Biochemist: The target is the Orphans transcription factor from Zea: MATQSPHVLVVDHSRVDCLVASIVLNSFNIRVTVAGGAMEALEFLDANNSHVDLILTDYCMPDMTGYDLLREVKESPRLKHIPVVITCTDVIPERIIECFEGGAEEYMIKPLKVSDVPRILSYM

The starting binder is a nanobody, numbered sequentially along its chain: QLQLVESGGGLVQAGGSMRLSCAASGSISDATMGWHRQAPGKQRELVAAIEDTLTVYDDSVKGRFTISRDNTKNTVYLQMNSLKVEDTAVYYCARTDFLDFGRTYWGQGTQVTVSS

The two are predicted to dock like this:
Amino acid sequence: MATQSPHVLVVDHSRVDCLVASIVLNSFNIRVTVAGGAMEALEFLDANNSHVDLILTDYCMPDMTGYDLLREVKESPRLKHIPVVITCTDVIPERIIECFEGGAEEYMIKPLKVSDVPRILSYM
Amino acid sequence: QLQLVESGGGLVQAGGSMRLSCAASGSISDATMGWHRQAPGKQRELVAAIEDTLTVYDDSVKGRFTISRDNTKNTVYLQMNSLKVEDTAVYYCARTDFLDFGRTYWGQGTQVTVSS
């Protein structure tokens, strides 16, 4: 039996940012699934529940923001156990407070760095 | 068994150029290929990666390094220009298949030493 690797759902509309996150996480033997937006992420979670160990989501996405996704996840009895980390290009105090009050584990500045991965692993 | 073989490393003076090659034993056309480096006492870090036409670079190498690939030769290159002492590291070729995101395949590494 293969060792069970952690599984992260990366949600970001930017292909560049998805690629960076995927490469960085994968170098720590973390399996990555990519969703290009919040609706795609929710469709994936509905179909493949119980096997996502953490959601890493961009805040600034068209249609549904990362905060909207956070709310959907934390309001779902089935999904609310999944830790959520928000990423963004900017430090905005009101946004950071909102995300933590909504149940996010962390608000991280993009791009994802190797030095961020130990903290991500700690939330799983 | 997939194998990745790096070549082209060595000693170079600061300001100089060097090109690294990574030959894969199988097709790379559907893979994400990358270069990572590890300086003494530091973690291995991403330098550059390429997937199809999309390239990414660490900020410290943008404008100086260029990743490219030749799918007919199953080879990935890293052109390194304007080299700095801080670029001294072991450089590793890496492959990730999108069909298997849980696995990265590593080469043995090639030493790059930049002297002042």

Structural biologist: Every structure and binding outcome here is a computed prediction, not a measurement.

Biochemist: What happens in the first trial, with binder Leu54 to Val?

Structural biologist: Leu54, in CDR2, rests against Arg15, Val16 and Leu19 on a target helix. The change is predicted to diminish binding, so the starting design remains the template. No reliable bound arrangement emerges, but valine may be too short to cover that patch.

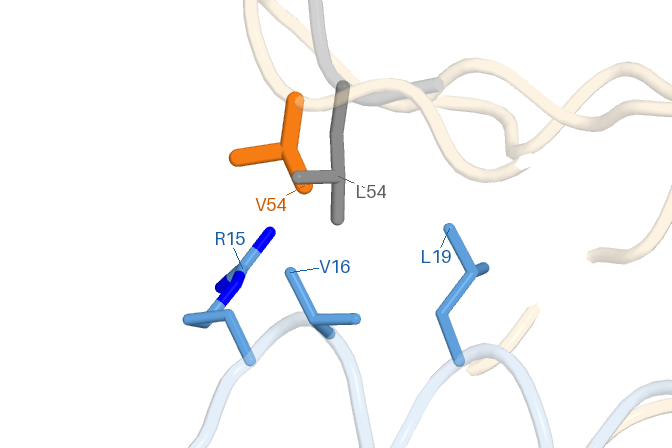
Leu54 to Val beside target Arg15, Val16 and Leu19, with the old side chain gray, the new one orange and target residues blue. In every panel, a dashed line is a polar contact in that particular model; only those that persist from model to model count as bonds in the text.

Biochemist: And Phe101 to Ile, in the binder's CDR3?

Structural biologist: Phe101 only grazes target Arg31 and Val32. Predicted binding is stronger with isoleucine, and this becomes the template. Ile101 lies against target Asn29 and Arg31, and the binder shifts, bringing its Phe98 onto target Leu19 and taking its Gln43 off target Val114. The smaller side chain may let the loop settle more comfortably.

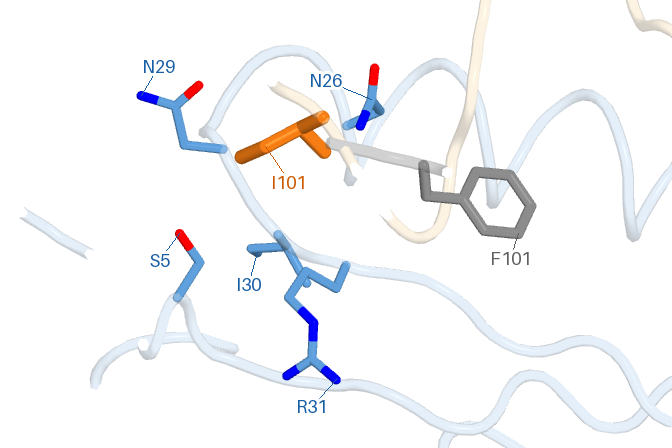
Phe101 to Ile near target Asn29 and Arg31, with the old binder overlaid on the new pose.

Biochemist: What about combining Leu54 to Phe, Leu99 to Asp and Ile101 to Gln?

Structural biologist: Leu54 covers target Arg15, Val16 and Leu19, while in CDR3 Leu99 meets target His7 and Ile101 meets target Asn29 and Arg31. Together the changes are predicted to diminish binding greatly, and the template stands. The variant has no dependable placement, and no single change can be blamed.

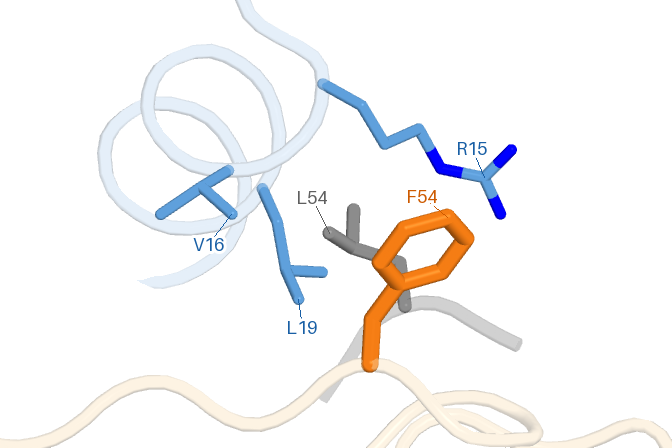
Leu54 to Phe beside target Arg15, Val16 and Leu19.

Biochemist: How does Thr96 to Tyr fare?

Structural biologist: Thr96, in CDR3, hardly reaches target Asn26. Predicted binding is far stronger, and Tyr96 joins the template. It presses on target Ile23, and the backbones of binder Asp97 and Ile101 gain hydrogen bonds to target Asn26 and Ser5, respectively. Binder Leu99 reaches target Thr33, though binder Phe98 leaves target Leu19. The ring probably fills space over the hydrophobic helix face and braces the loop.

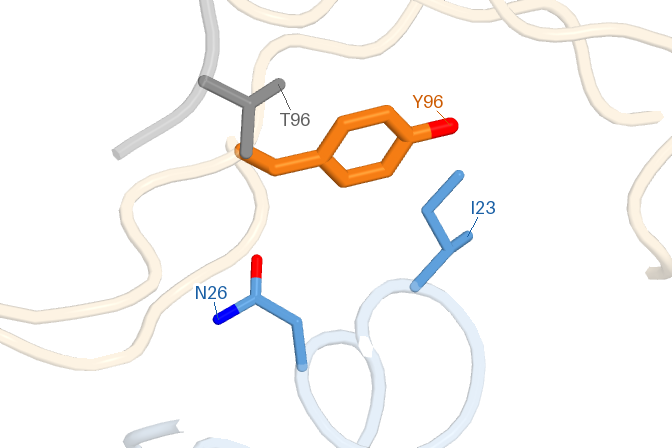
Thr96 to Tyr beside target Ile23 and Asn26.

Biochemist: Take Thr32 to Arg, Leu54 to Glu and Leu99 to His together.

Structural biologist: Thr32, in CDR1, skims target Leu19; Leu54 contacts target Arg15 and Leu19; Leu99 contacts target Thr33. Predicted binding is much weaker, so none is kept.

Arg32 meets target Leu19 and Ile23 and hydrogen-bonds to Asn26. Glu54 forms a salt bridge with target Arg15 but leaves Leu19, and His99 only brushes target Arg31. Binder Ala49 and Trp106 gain contacts, while binder Glu51, Val56 and Asp97 lose theirs with target Leu19, Val16 and Asn26, respectively. The new polar bonds apparently cannot repay what is disturbed, though the three effects are inseparable.

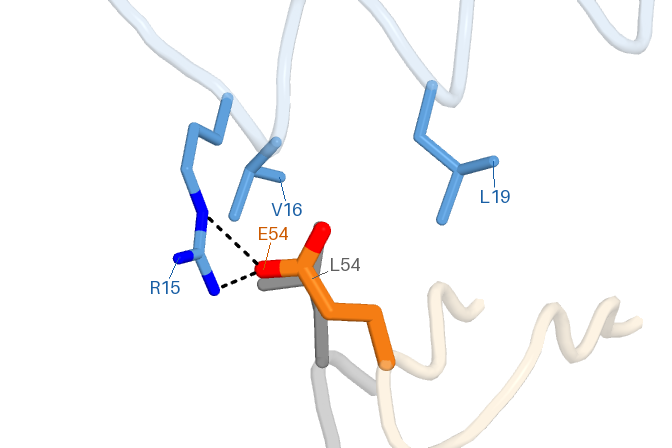
Leu54 to Glu beside target Arg15, Val16 and Leu19.

Biochemist: What does Thr53 to Asp do?

Structural biologist: Thr53, in CDR2, has no consistent contact with the target. Predicted binding is about the same, and the template keeps threonine. Asp53 forms a salt bridge with target Arg15, binder Phe98 regains target Leu19, and the backbone of binder Gly102 bonds to target Asn26. Perhaps the cost of stripping water from the charges cancels the benefit.

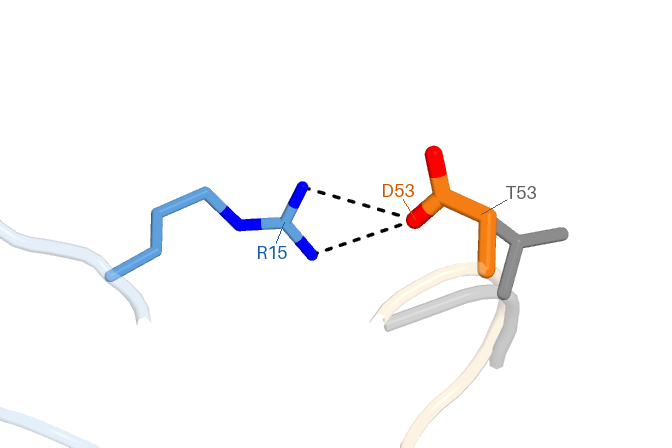
Thr53 to Asp beside target Arg15.

Biochemist: And Tyr96 to Gly?

Structural biologist: Tyr96 sits on target Ile23. Glycine is predicted to diminish binding sharply, so tyrosine stays. The complex is too uncertain to read contacts from, but removing the ring plausibly leaves a gap and loosens CDR3.

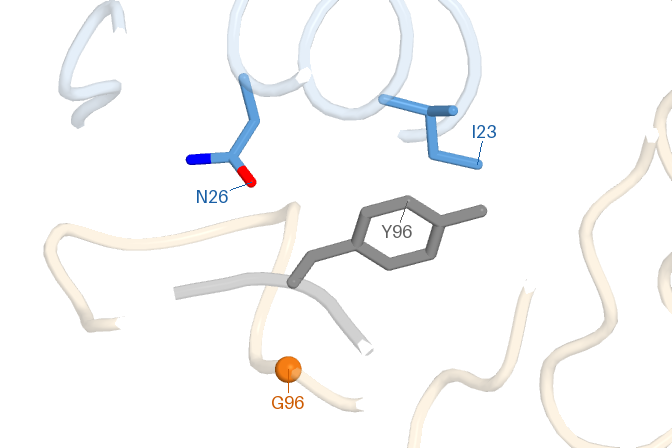
Tyr96 to Gly beside target Ile23 and Asn26.

Biochemist: What about Glu51 to Val, in CDR2?

Structural biologist: Glu51 leans on target Leu19. Predicted binding is far weaker, and the change is dropped. The variant cannot be placed reliably, so contacts offer no explanation. A hydrophobic neighbor on the target evidently does not guarantee that a hydrophobic replacement will fit.

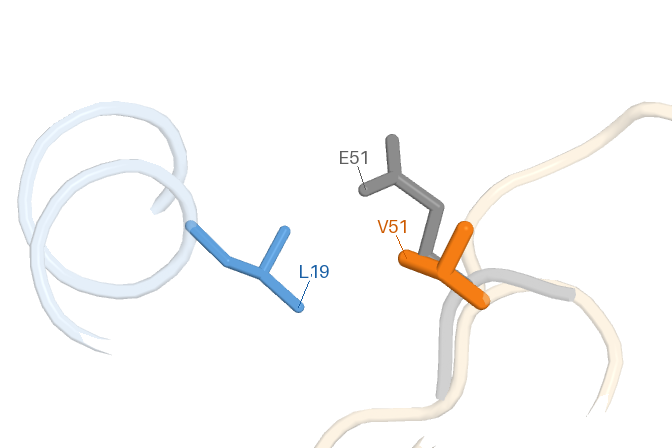
Glu51 to Val near target Leu19, with the variant overlaid on the earlier design's pose.

Biochemist: How does Thr104 to Ile compare?

Structural biologist: Thr104, in CDR3, hydrogen-bonds with target Asn26, including its backbone. Predicted binding is essentially unchanged, and so the template stands. Ile104 nestles against target Asn26 and Ser27, while the backbone of binder Gly102 gains a bond to that asparagine. It looks like an even trade.

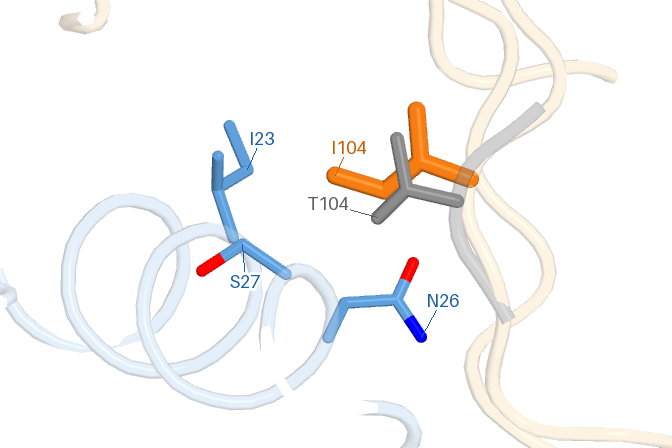
Thr104 to Ile beside target Ile23, Asn26 and Ser27.

Biochemist: What happens with Phe98 to Ile?

Structural biologist: Phe98, in CDR3, spans target Ser22, Ile23 and Asn26, and its backbone hydrogen-bonds to that of Val32 on a target strand. The change is predicted to diminish binding greatly and is not kept. Ile98 holds only target Ser22. Binder Leu99 also leaves target Thr33, and binder Gly102 loses its backbone bond to target Ile30. The broad ring seems to anchor the surrounding loop.

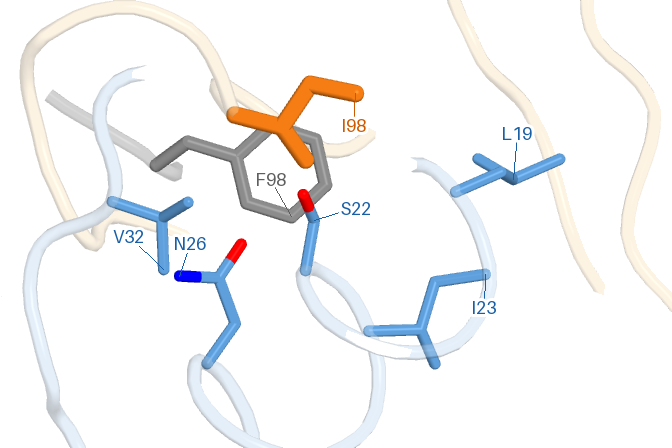
Phe98 to Ile among target Ser22, Ile23, Asn26 and Val32.

Biochemist: And Gly102 to Glu?

Structural biologist: Gly102, in CDR3, bonds backbone to backbone with Ile30 in a target loop. With glutamate, predicted binding is much weaker, so glycine stays. No trustworthy pose emerges; either the added bulk or the charge could be responsible.

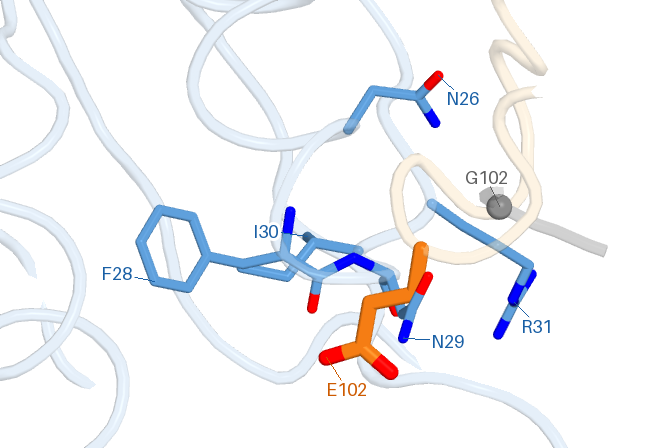
Gly102 to Glu near target Asn26, Asn29 and Ile30, with the variant overlaid on the earlier design's pose.

Biochemist: What about Gly102 to Asn?

Structural biologist: The glycine starts with the same bond to target Ile30. Asparagine is also predicted to diminish binding severely, leaving the template as it is. Placement is again uncertain. Since a neutral residue does poorly too, the loop probably needs glycine's small size or its unusual backbone angles.

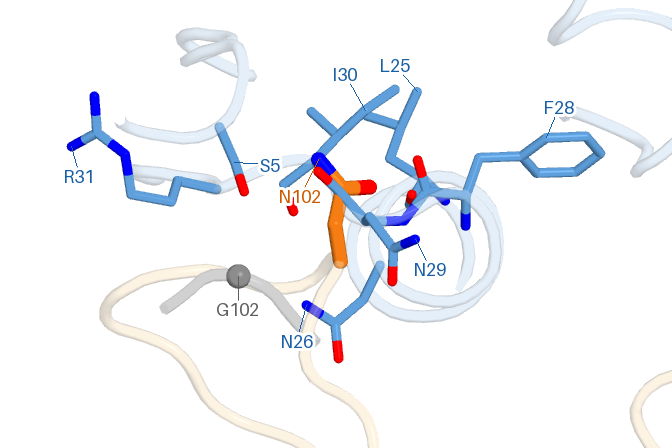
Gly102 to Asn near target Asn26, Asn29 and Ile30, with the variant overlaid on the earlier design's pose.

Biochemist: The next trial combines Val56 to Ile, Ile101 to Thr and Thr104 to Ile. What follows?

Structural biologist: Val56, in CDR2, touches target Val16, Leu19 and Val20. The Ile101 backbone bonds to target Ser5, and Thr104 bonds to target Asn26. The combination is predicted to boost binding, and all three enter the template.

Ile56 rests on target Leu19 and Val20, Thr101 keeps the bond to target Ser5, and Ile104 meets target Asn26 and Ser27. Binder Phe98 adds target Leu19, and the backbone of binder Gly102 bonds to target Asn26. Ile104 alone makes little difference, which points toward the other changes or a joint effect.

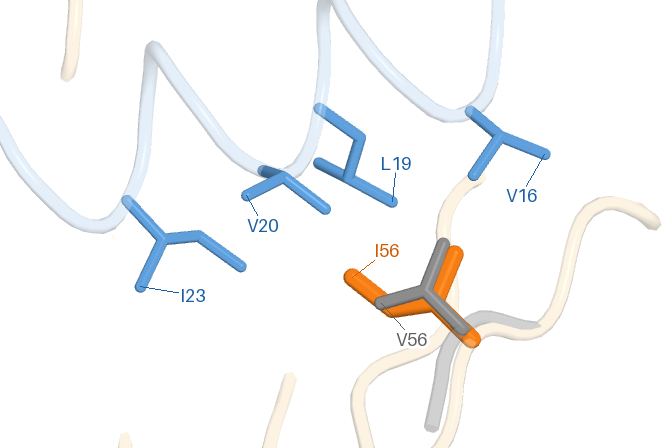
Val56 to Ile beside target Val16, Leu19, Val20 and Ile23.

Biochemist: What does Asp100 to Glu do?

Structural biologist: Asp100, in CDR3, makes only glancing contact with target Arg31. Predicted binding holds level, and the template keeps aspartate. Glu100 is just as marginal, so the longer side chain apparently finds nothing more to hold.

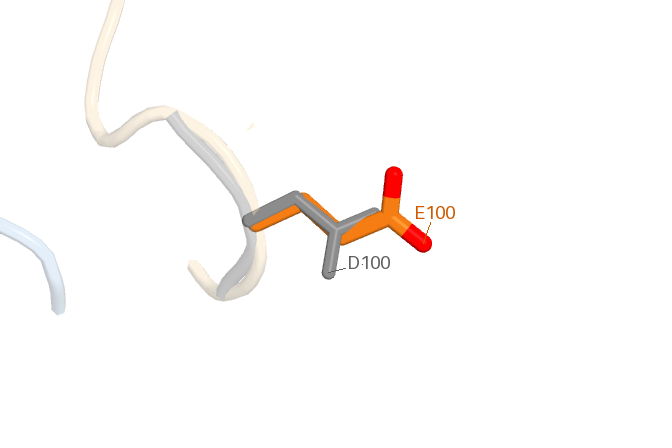
Asp100 to Glu, with no target residue close enough to be drawn.

Biochemist: And Leu99 to Ile?

Structural biologist: In this template Leu99 merely skims target Arg31, Val32 and Thr33. There is no appreciable change in predicted binding, and leucine stays. Ile99 brushes target Arg31 and Val32, presumably too lightly for its different branching to matter.

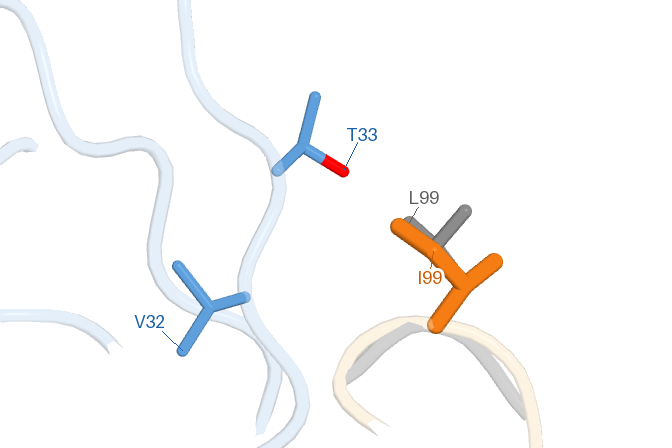
Leu99 to Ile beside target Val32 and Thr33.

Biochemist: How about Phe98 to Ile, Arg103 to Gln and Ile104 to Thr, all in CDR3?

Structural biologist: Phe98 now covers target Leu19, Ser22, Ile23 and Asn26. Arg103 grazes target Asn26 and Asn29, and Ile104 lies on target Asn26 and Ser27. Predicted binding is far weaker, and the set is dropped.

Ile98 contacts target Ser22, Asn26 and Val32 and keeps its backbone bond, but misses target Leu19 and Ile23. Gln103 remains peripheral, Thr104 bonds to target Asn26, and binder Gly102 loses its bond to target Ile30. Ile98 is the likeliest cause, given its effect alone in an earlier template.

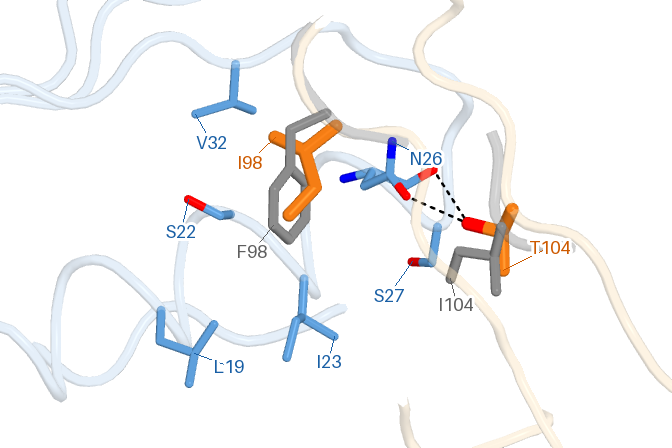
Phe98 to Ile and Ile104 to Thr near target Leu19, Ser22, Ile23, Asn26 and Ser27.

Biochemist: And Ile56 to Val with Phe98 to Asn and Leu99 to Lys?

Structural biologist: Ile56 contacts target Leu19 and Val20, Phe98 lies across the helix, and Leu99 skims the strand. These changes are predicted to diminish binding heavily, so the template stands.

Val56 touches target Val16, Leu19 and Val20, and Lys99 stays marginal. Asn98 keeps the backbone bond to target Val32 but none of the helix packing. Binder Asp97 and Gly102 lose their bonds to target Asn26 and Ile30, respectively. Loss of the ring is again a plausible cause, although this trial does not isolate it.

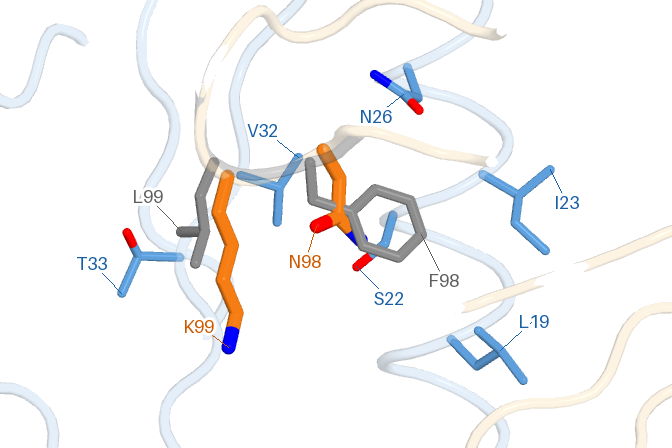
Phe98 to Asn and Leu99 to Lys near target Leu19, Ile23, Asn26, Val32 and Thr33.

Biochemist: What about Ile104 to Thr by itself?

Structural biologist: Ile104 sits against target Asn26 and Ser27. Predicted binding is much the same, and isoleucine is retained. Thr104 hydrogen-bonds to target Asn26, again suggesting that packing and polar bonding serve about equally here.

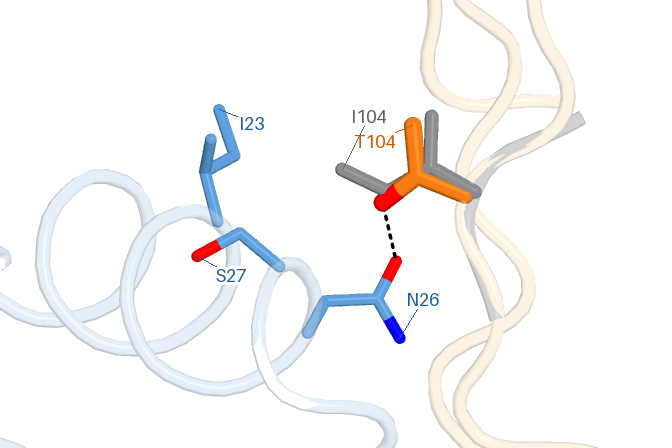
Ile104 to Thr beside target Ile23, Asn26 and Ser27.

Biochemist: How does Tyr96 to Asn fare?

Structural biologist: Tyr96 covers target Ile23. Predicted binding is much weaker, so tyrosine stays. Asn96 contacts and hydrogen-bonds to target Asn26, and the binder moves. Its Thr32 and Gln43 reach target Ile23 and Val114, and its Asp58 forms a salt bridge with target Lys113. However, binder Asp97 loses its bond to target Asn26, and binder Phe98 leaves target Leu19 and Ser22. Tyrosine likely helps position the whole loop.

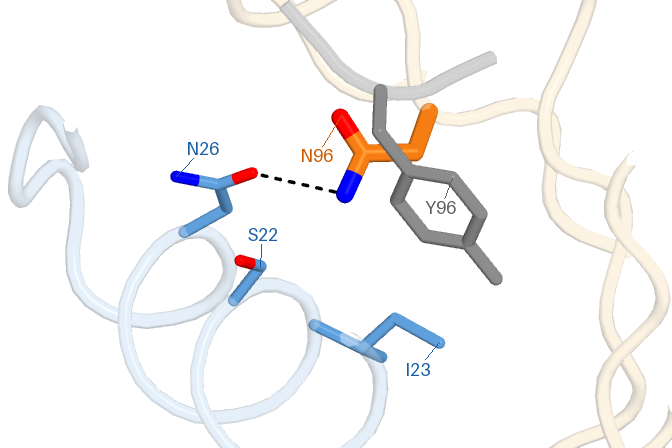
Tyr96 to Asn beside target Ser22, Ile23 and Asn26.

Biochemist: Which design ranks best overall?

Structural biologist: The one carrying Val56 to Ile, Thr96 to Tyr, Phe101 to Thr and Thr104 to Ile. Its modeled interface is confident, and its predicted binding is far stronger than the starting design's. Its sequence is: QLQLVESGGGLVQAGGSMRLSCAASGSISDATMGWHRQAPGKQRELVAAIEDTLTIYDDSVKGRFTISRDNTKNTVYLQMNSLKVEDTAVYYCARYDFLDTGRIYWGQGTQVTVSS

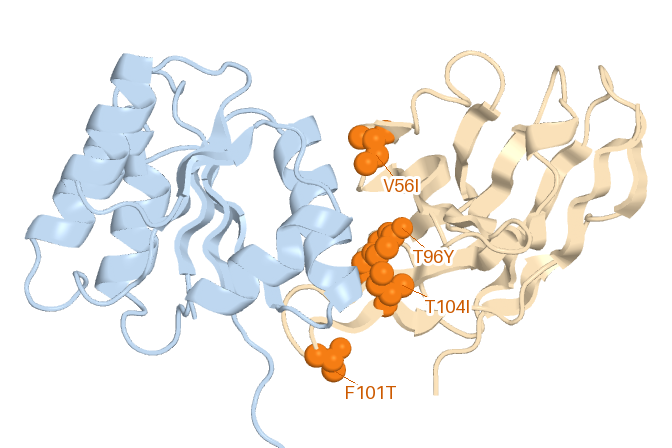
The whole final complex, with the target pale blue, the binder pale orange and side chains that differ from the start as orange spheres.

Biochemist: So what does this target want from a binder?

Structural biologist: The predictions favor hydrophobic cover for the target helix around Leu19, Val20 and Ile23. On the binder, that means aromatic Tyr96 and Phe98 alongside aliphatic Leu46, Leu54 and Ile56, with Glu51 retained. They also favor CDR3 backbone hydrogen bonds to target Ser5, Asn26, Ile30 and Val32, with glycine at binder position 102.

Binder position 104 accepts threonine or isoleucine, 53 accepts aspartate, and 99 and 100 tolerate conservative changes. The predictions argue against shrinking either aromatic residue, adding a side chain at 102, putting valine at 51 or 54, or giving up helix packing for salt bridges.